A phenylalanine flanked by two alanines marked the strand portion of the binding site on SsgB, a sporulation-specific cell division protein from Streptomycetaceae. The site also took in several loops and a helix near the end of the chain. The structures and binding effects described here were all predicted from computer-built interfaces, and none was measured.

Target sequence: MLDMELLLPSGEPVTLPTLLSYRSHDPLAVRIVFHTDGDGQVLWAFARDLLAQGLRRPSGQGDVQVWPGAVGAVGHEEVLNLALSSREGTAWLRAPLHGVAEWLERTYRLVPAGRETDGHDLDAELSRLLPGTA

Starting minibinder, 92 residues: HVKIKLLEIRFTKYILIKVRVEQFSDRELIVTVNVISPLEYVNVARQVVQMLKRKLVRKLRDEYNLEFREYERIDKDGNAHVVLIIRAIKKN

Predicted starting complex, target first:
Amino acid sequence: MLDMELLLPSGEPVTLPTLLSYRSHDPLAVRIVFHTDGDGQVLWAFARDLLAQGLRRPSGQGDVQVWPGAVGAVGHEEVLNLALSSREGTAWLRAPLHGVAEWLERTYRLVPAGRETDGHDLDAELSRLLPGTA
Amino acid sequence: HVKIKLLEIRFTKYILIKVRVEQFSDRELIVTVNVISPLEYVNVARQVVQMLKRKLVRKLRDEYNLEFREYERIDKDGNAHVVLIIRAIKKN
């Protein structure tokens, strides 16, 4: 569990309790869960590899953008920036970069890169559909 | 007559993969990949389509010339569809 900063349009940060979640039976995706007023929750799901790339360089397309940030004069930690866009608008979040990196490394120990599809033999299934394999 | 083969995989709780292969002749086939997800998962669906594209290209490129068309749409239930169409025509 991590506290993120939500950046308001004014630039003022608001601490937002968040949960990073990864499940081995959904191995391509990571989830961010925010708590909202009235006991509501907002879920964002996106590619695990997108988050991993964003730790090193600006990454993402469309509704999810992730990039590492410089530590400002006030901050002492490197941050990870996330821009999440929906029909309701764009949210800019900052997270502790090393905390996210450590959490993400644990997900790769659980399901290594390249092993995300081990529950399905996709190559065999696709070969059965093509000529010359029947 | 067209031979049609279908594959449907519930890849995860949120990702449904559908593949259709239509063989029009000994020389021509069309592969349609449709990866369906809730809208908030669309970036994962895109990753899955590209993974499937790489696997299909590897299986087809030695024998066929390949043409690709890709698009996305949102259905009436609010789910995203990420679609890849491969037209494969045998090399001479």
């Amino acid at each position: 569990m991590l506290d993120m900063e939500l950046l308001l349009p004014s630039g003022e940060p608001v601490t937002l309790p968040t949960l990073l979640s990864y499940r081995s039976h959904d191995p391509l995706a990571v989830r961010i869960v925010f708590h909202t007023d009235g006991d509501g929750q907002v879920l964002w799901a996106f590619a695990r590899d997108l988050l991993a790339q964003g730790l090193r360089r600006p990454s993402g397309q469309g509704d999810v953008q992730v990039w590492p940030g410089a530590v400002g004069a006030v901050g002492h930690e490197e941050v990870l920036n996330l821009a999440l866009s929906s029909r309701e608008g764009t949210a800019w979040l900052r997270a502790p970069l090393h905390g996210v990196a450590e959490w993400l490394e644990r997900t790769y120990r659980l399901v290594p890169a390249g092993r995300e599809t081990d529950g399905h033999d996709l190559d065999a299934e696709l070969s059965r559909l093509l000529p010359g394999t029947a | 007559h067209v031979k049609i083969k279908l594959l449907e995989i519930r890849f995860t709780k949120y990702i449904l993969i559908k593949v259709r292969v239509e063989q029009f002749s000994d020389r021509e086939l069309i592969v349609t990949v449709n990866v369906i997800s809730p809208l908030e998962y669309v970036n994962v669906a895109r990753q899955v389509v590209q993974m499937l594209k790489r696997k299909l290209v590897r299986k087809l490129r030695d024998e066929y010339n390949l043409e690709f068309r890709e698009y996305e749409r949102i259905d009436k239930d609010g789910n995203a569809h990420v679609v890849l169409i491969i037209r494969a025509i045998k090399k001479n």

In the starting model, binder Y41, N43 and V44 gathered around that phenylalanine, target F46, and its neighbours. The binder's strands and the later turns of its first helix lay along the target stretch from T117 to P131. Each round modified the best design so far, called the parent sequence, and all substitutions were in the binder.

## Round 1: F11L

Predicted engagement of the target by the F11L variant intensified. On strand 1, the phenylalanine had rested against target L28, T117 and H120, with a backbone hydrogen bond to H120. Leucine kept only the packing with T117 and H120, so added contacts did not explain the gain, although a smaller side chain may have fitted more easily. F11L was carried forward.

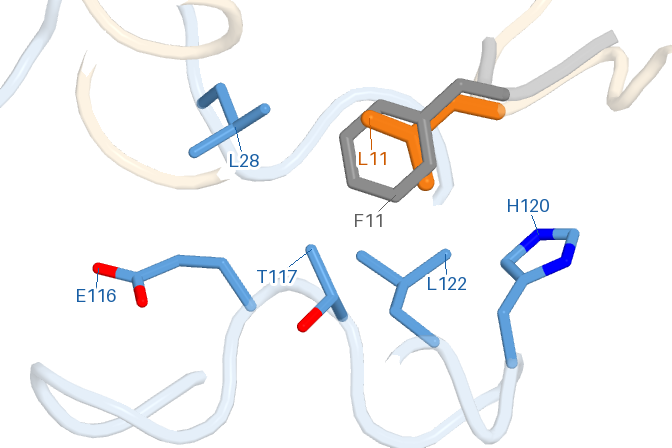
F11L beside target L28, T117 and H120, with the old side chain in gray, the new one in orange and target residues in blue. The close-ups each come from a single predicted structure, whose polar contacts are dashed; the text follows the consensus of the predictions, so the two can differ.

## Round 2: E22A

Variant E22A was computed to be affinity-preserving. Neither glutamate nor alanine at this strand 2 position made lasting contact with the target, which probably explained why removing the charge mattered little. The parent sequence was kept.

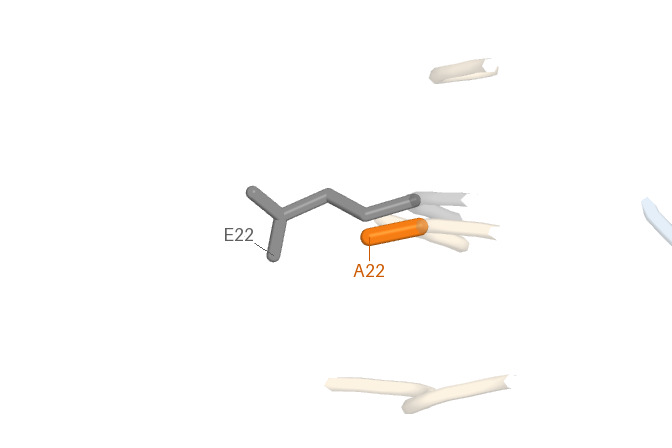
E22A, with no target residue near enough to be drawn.

## Round 3: L7Y+N43Y

Next to the parent sequence, the L7Y+N43Y variant was predicted to bind worse. On strand 1, Y7 met target E125 and L129 as leucine had. In helix 1, N43 had touched target F46 and hydrogen-bonded to the A47 backbone, whereas Y43 lay against Q61, D63 and V64 and bonded to D63. Binder I9 also lost target E125, and binder M51 lost target L122. The bulk at position 43 may have shifted the binder, but neither substitution was tested alone. Both were dropped.

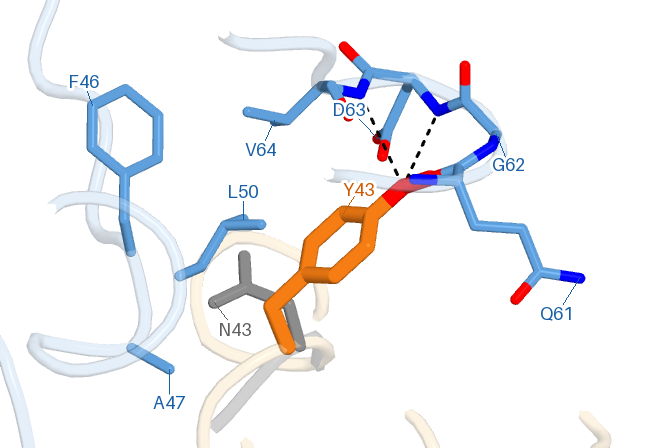
N43Y among target F46, A47, Q61, D63 and V64.

## Round 4: K5R

Carrying K5R, the binder was unchanged in modelled binding relative to the parent sequence. Lysine and arginine both leaned on target L129 from strand 1, suggesting that either long side chain offered enough nonpolar surface to the leucine. K5R was not retained.

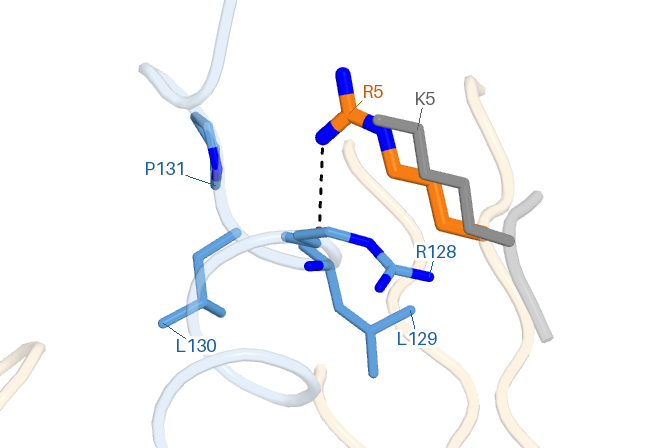
K5R near target R128 and L129.

## Round 5: L29F+R61E

The prediction for L29F+R61E was affinity-neutral. On strand 3, phenylalanine took over the leucine's contact with target P131, while position 61 in helix 1 had no settled target partner with either charge. Binder N43 gained a hydrogen bond to the target A45 backbone and binder L56 reached target L130, without evident benefit. The parent sequence stood.

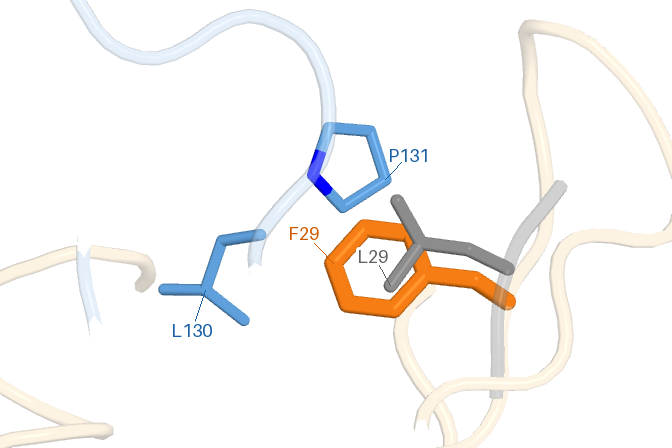
L29F next to target L130 and P131.

## Round 6: L60I

L60I was evaluated next, and the resulting binder was expected to hold the target as tightly as the parent sequence. Both isomers touched target L130 from helix 1, so side-chain branching seemed unimportant here. The extra contacts of binder N43 and L56 seen in round 5 reappeared, again with no clear advantage, and leucine stayed.

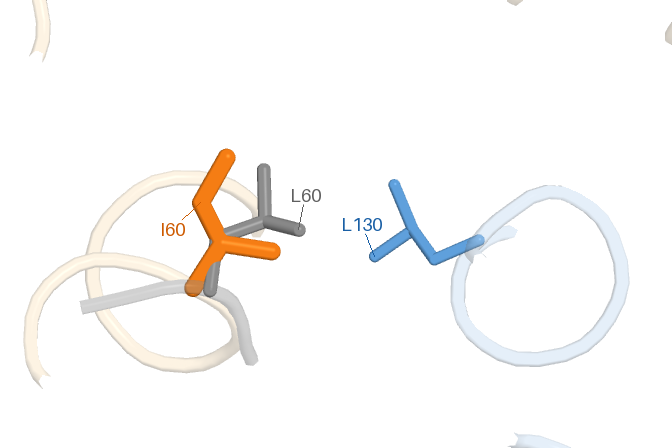
L60I beside target L130.

## Round 7: Y41V+V48I

Predicted engagement of the target by the Y41V+V48I variant waned sharply. In the parent sequence, loop residue Y41 hydrogen-bonded to target D26 and covered A29 and A45. Valine, shorter and without a hydroxyl, reached only A45. In helix 1, I48 pressed against target L28, which V48 had merely grazed. Elsewhere, binder V19 gained target L126 and binder I9 lost target E125. Removal of the tyrosine seemed the likelier cause, although V48I could have contributed. The pair was discarded.

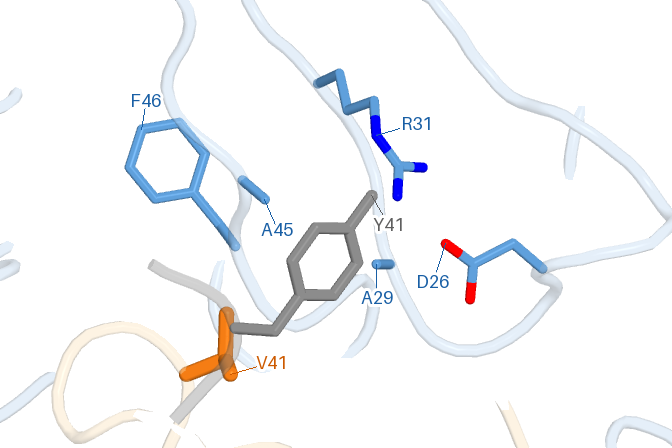
Y41V with target D26, A29 and A45.

## Round 8: L11M+Y41I

Variant L11M+Y41I was computed to be strongly affinity-lowering. Binder L11 had lain against target T117 and H120, and binder Y41 against target D26, A29 and A45, but the variant could not be placed reliably enough to read its contacts. This was another large loss with a branched aliphatic residue at position 41, which pointed to a need for the tyrosine without clearing L11M. Neither substitution was kept.

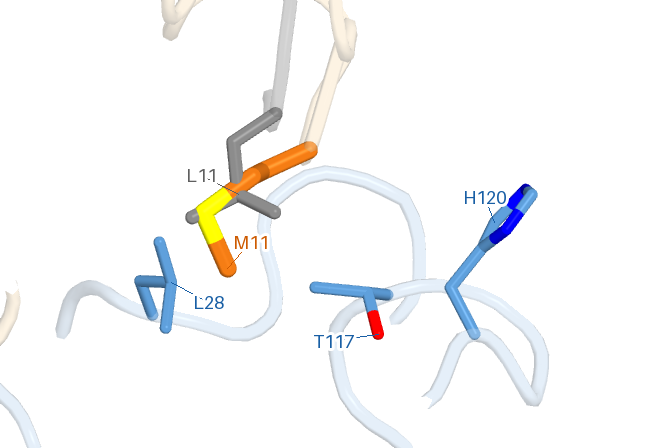
L11M with target L28, T117 and H120.

## Round 9: K13P+V42K

Compared with the parent sequence, the K13P+V42K variant was predicted to bind better. Loop residue K13 had made no consistent contact, and proline only brushed target H25. Position 42 in helix 1 skimmed target D63 both before and after, while binder N43 gained a hydrogen bond to the target A45 backbone.

Proline may have stiffened the loop, and lysine may have been drawn to the negative charge of target D63. The contacts were too faint to settle the matter or to divide the credit. Both substitutions joined F11L in the parent sequence.

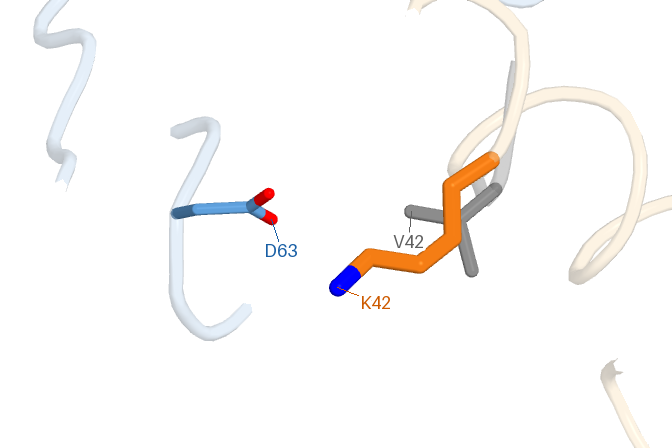
V42K near target D63.

## Round 10: L6F+I9K

With L6F+I9K, the binder was about level with the parent sequence in modelled binding. On strand 1, position 6 stayed at the fringe of target L129. I9 had packed against target H120 and E125, and lysine kept both while adding a hydrogen bond to H120, a salt bridge to E125 and contact with L122. Binder V19 gained target L126, and binder M51 lost target L122. The cost of stripping water from a charged group may have offset the new bonds. The pair was not adopted.

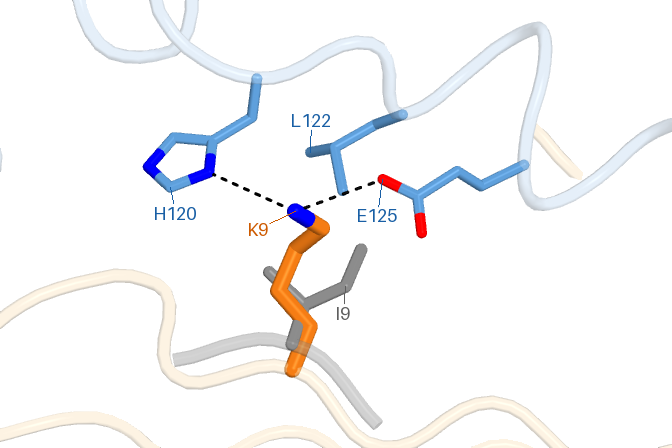
I9K among target H120, L122 and E125.

## Round 11: Q47Y

The prediction for Q47Y was affinity-enhancing. In helix 1, glutamine had touched target A47 and hydrogen-bonded to D49. Tyrosine spread across target A47, D49 and Q61, and its broad ring plausibly covered this patch more fully.

The surroundings rearranged as well. Binder R10 gained a backbone hydrogen bond to target H120, binder E40 met target L43, and binder Y41 lost target A29. Binder N43 exchanged its bonds to the target A45 and A47 backbones for one to the D63 backbone. Q47Y entered the parent sequence.

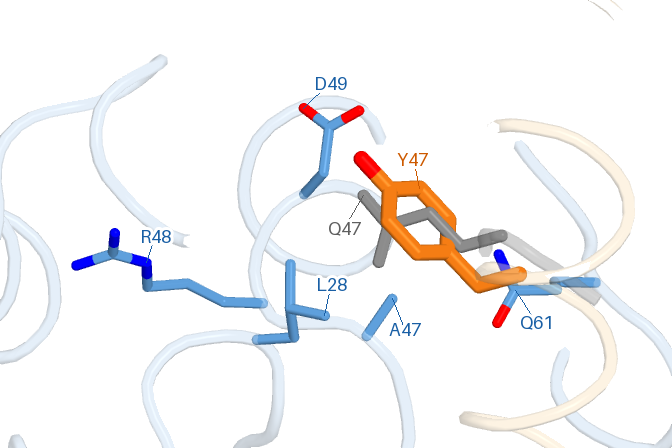
Q47Y beside target A47, D49 and Q61.

## Round 12: Y47E

When Y47E was evaluated, the result was a looser predicted binder than the parent sequence. Glutamate kept target A47 but gave up D49 and Q61. Binder R10 lost its bond to target H120 and binder R46 left target G62, although binder M51 gained target L122. The result fitted a preference for a broad, neutral side chain here, and repulsion from target D49 may have added to the penalty. Tyrosine stayed.

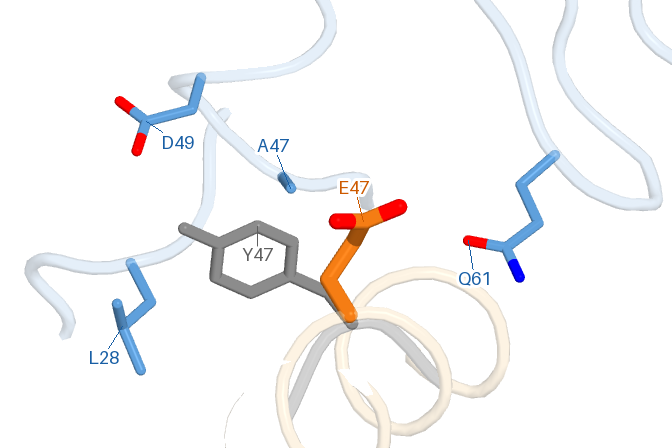
Y47E beside target A47, D49 and Q61.

## Round 13: L7W

Predicted engagement of the target by the L7W variant persisted essentially unchanged. Tryptophan preserved the leucine's contacts with target E125 and L129, reached L122 and hydrogen-bonded to E125. Further along strand 1, however, I9 lost target E125 and R10 lost its bond to target H120, so gains and losses may have cancelled. L7W was set aside.

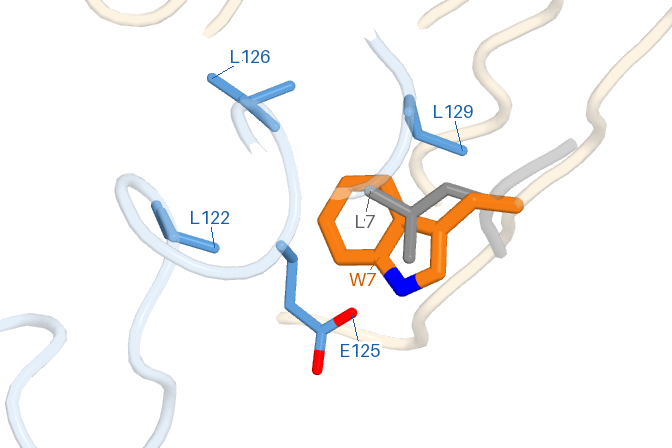
L7W among target L122, E125 and L129.

## Round 14: V44W

Variant V44W was computed to be severely affinity-lowering. The helix 1 valine had nestled against target A29, A45 and F46, whereas the tryptophan variant yielded no trustworthy bound arrangement. Alanines allow a partner to approach closely, so there was probably no room for an indole ring. Valine was retained.

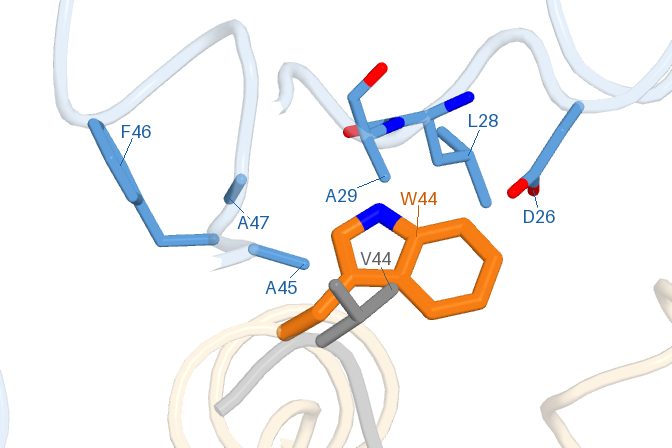
V44W with target A29, A45 and F46.

## Round 15: L29I

Next to the parent sequence, the L29I variant was predicted to bind equally well. Isoleucine on strand 3 rested on target P131, as leucine and phenylalanine had, suggesting that this contact demanded no particular shape. The parent sequence was unchanged.

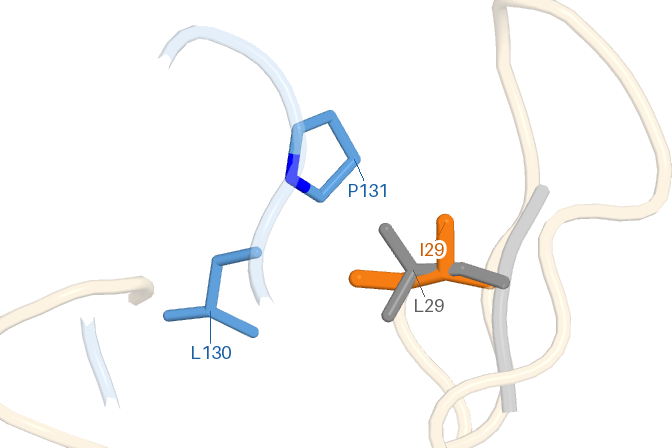
L29I next to target L130 and P131.

## Round 16: L29Q+K55N

Carrying L29Q+K55N, the binder roughly matched the parent sequence in modelled binding. Polar Q29 still met target P131. In helix 1, K55 had lain along target L122, D123 and L126 with a salt bridge to D123, while asparagine kept L126 and hydrogen-bonded to D123. Binder L11 gained a backbone bond to target H120, and binder K59 gained packing with target S127 but lost its bond to the D123 backbone. A neutral partner for target D123 appeared adequate in this pairing, but neither substitution was carried forward.

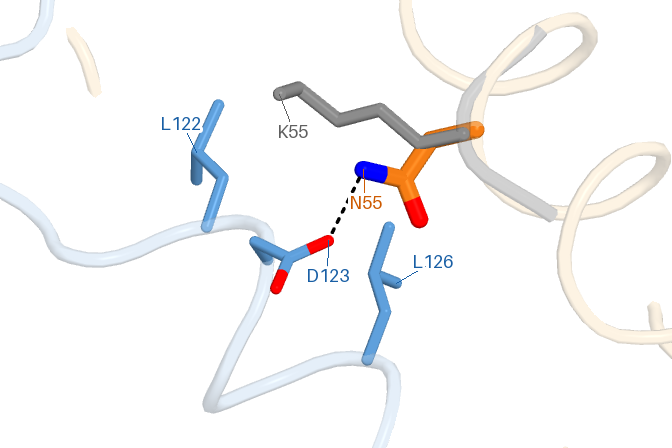
K55N facing target L122, D123 and L126.

## Round 17: K59Q

The prediction for K59Q was affinity-neutral. The helix 1 lysine had formed a salt bridge with target D123, hydrogen-bonded to S127 and the D123 backbone, and packed against D123, L126 and L130. Glutamine kept the backbone bond and touched S127 and L130, while binder K55 lost its packing with target D123. The charge at position 59 seemed dispensable, perhaps because K55 still supplied one nearby. The parent sequence was kept.

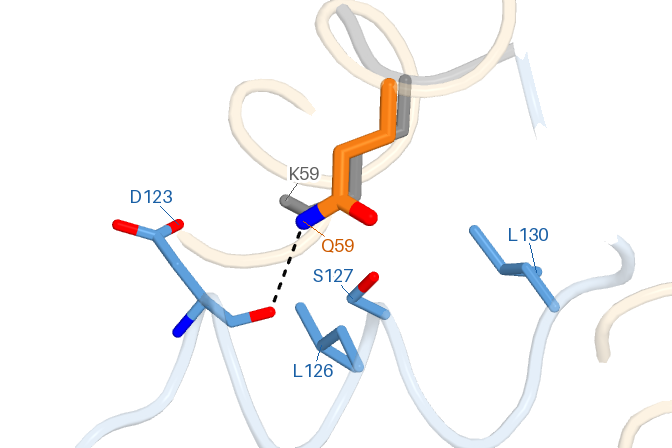
K59Q facing target D123, L126, S127 and L130.

## The best design and the target's preferences

The best design was the round 11 variant, F11L+K13P+V42K+Q47Y. It was predicted to bind far better than the start, and its interface was modelled with confidence.

Final sequence: HVKIKLLEIRLTPYILIKVRVEQFSDRELIVTVNVISPLEYKNVARYVVQMLKRKLVRKLRDEYNLEFREYERIDKDGNAHVVLIIRAIKKN

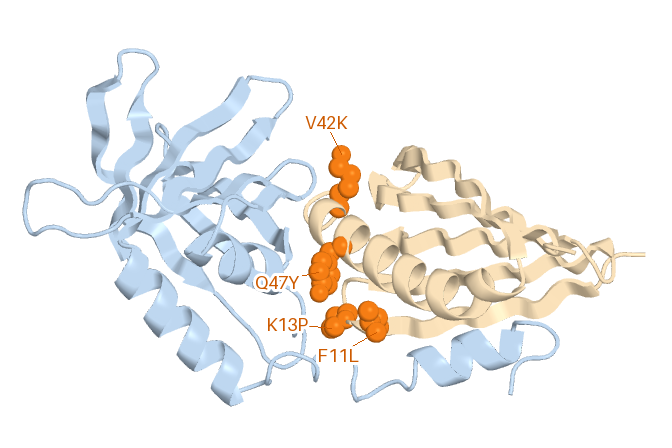
The whole final complex, with the target in pale blue, the binder in pale orange and side chains that differ from the start as orange spheres.

The predictions were most selective around the target strand bearing F46. They favored a compact valine at binder position 44, against target A29, A45 and F46, and a tyrosine at binder position 47, across target A47, D49 and Q61. On the evidence of paired substitutions, they also favored keeping binder Y41, bonded to target D26, and binder N43, beside target F46. Leucine was preferred to phenylalanine at binder position 11, facing target T117 and H120, and binder P13 and K42 were favored as a pair.

Along the target stretch from L122 to P131, the predictions were more permissive. Binder positions 5, 7, 9, 29, 55, 59 and 60 accepted alternatives that maintained contact, and extra polar bonds there brought no clear gain. The changes to avoid, according to the predictions, were tryptophan at binder position 44, glutamate at 47 and, less certainly, branched aliphatic residues at 41 and a bulky ring at 43.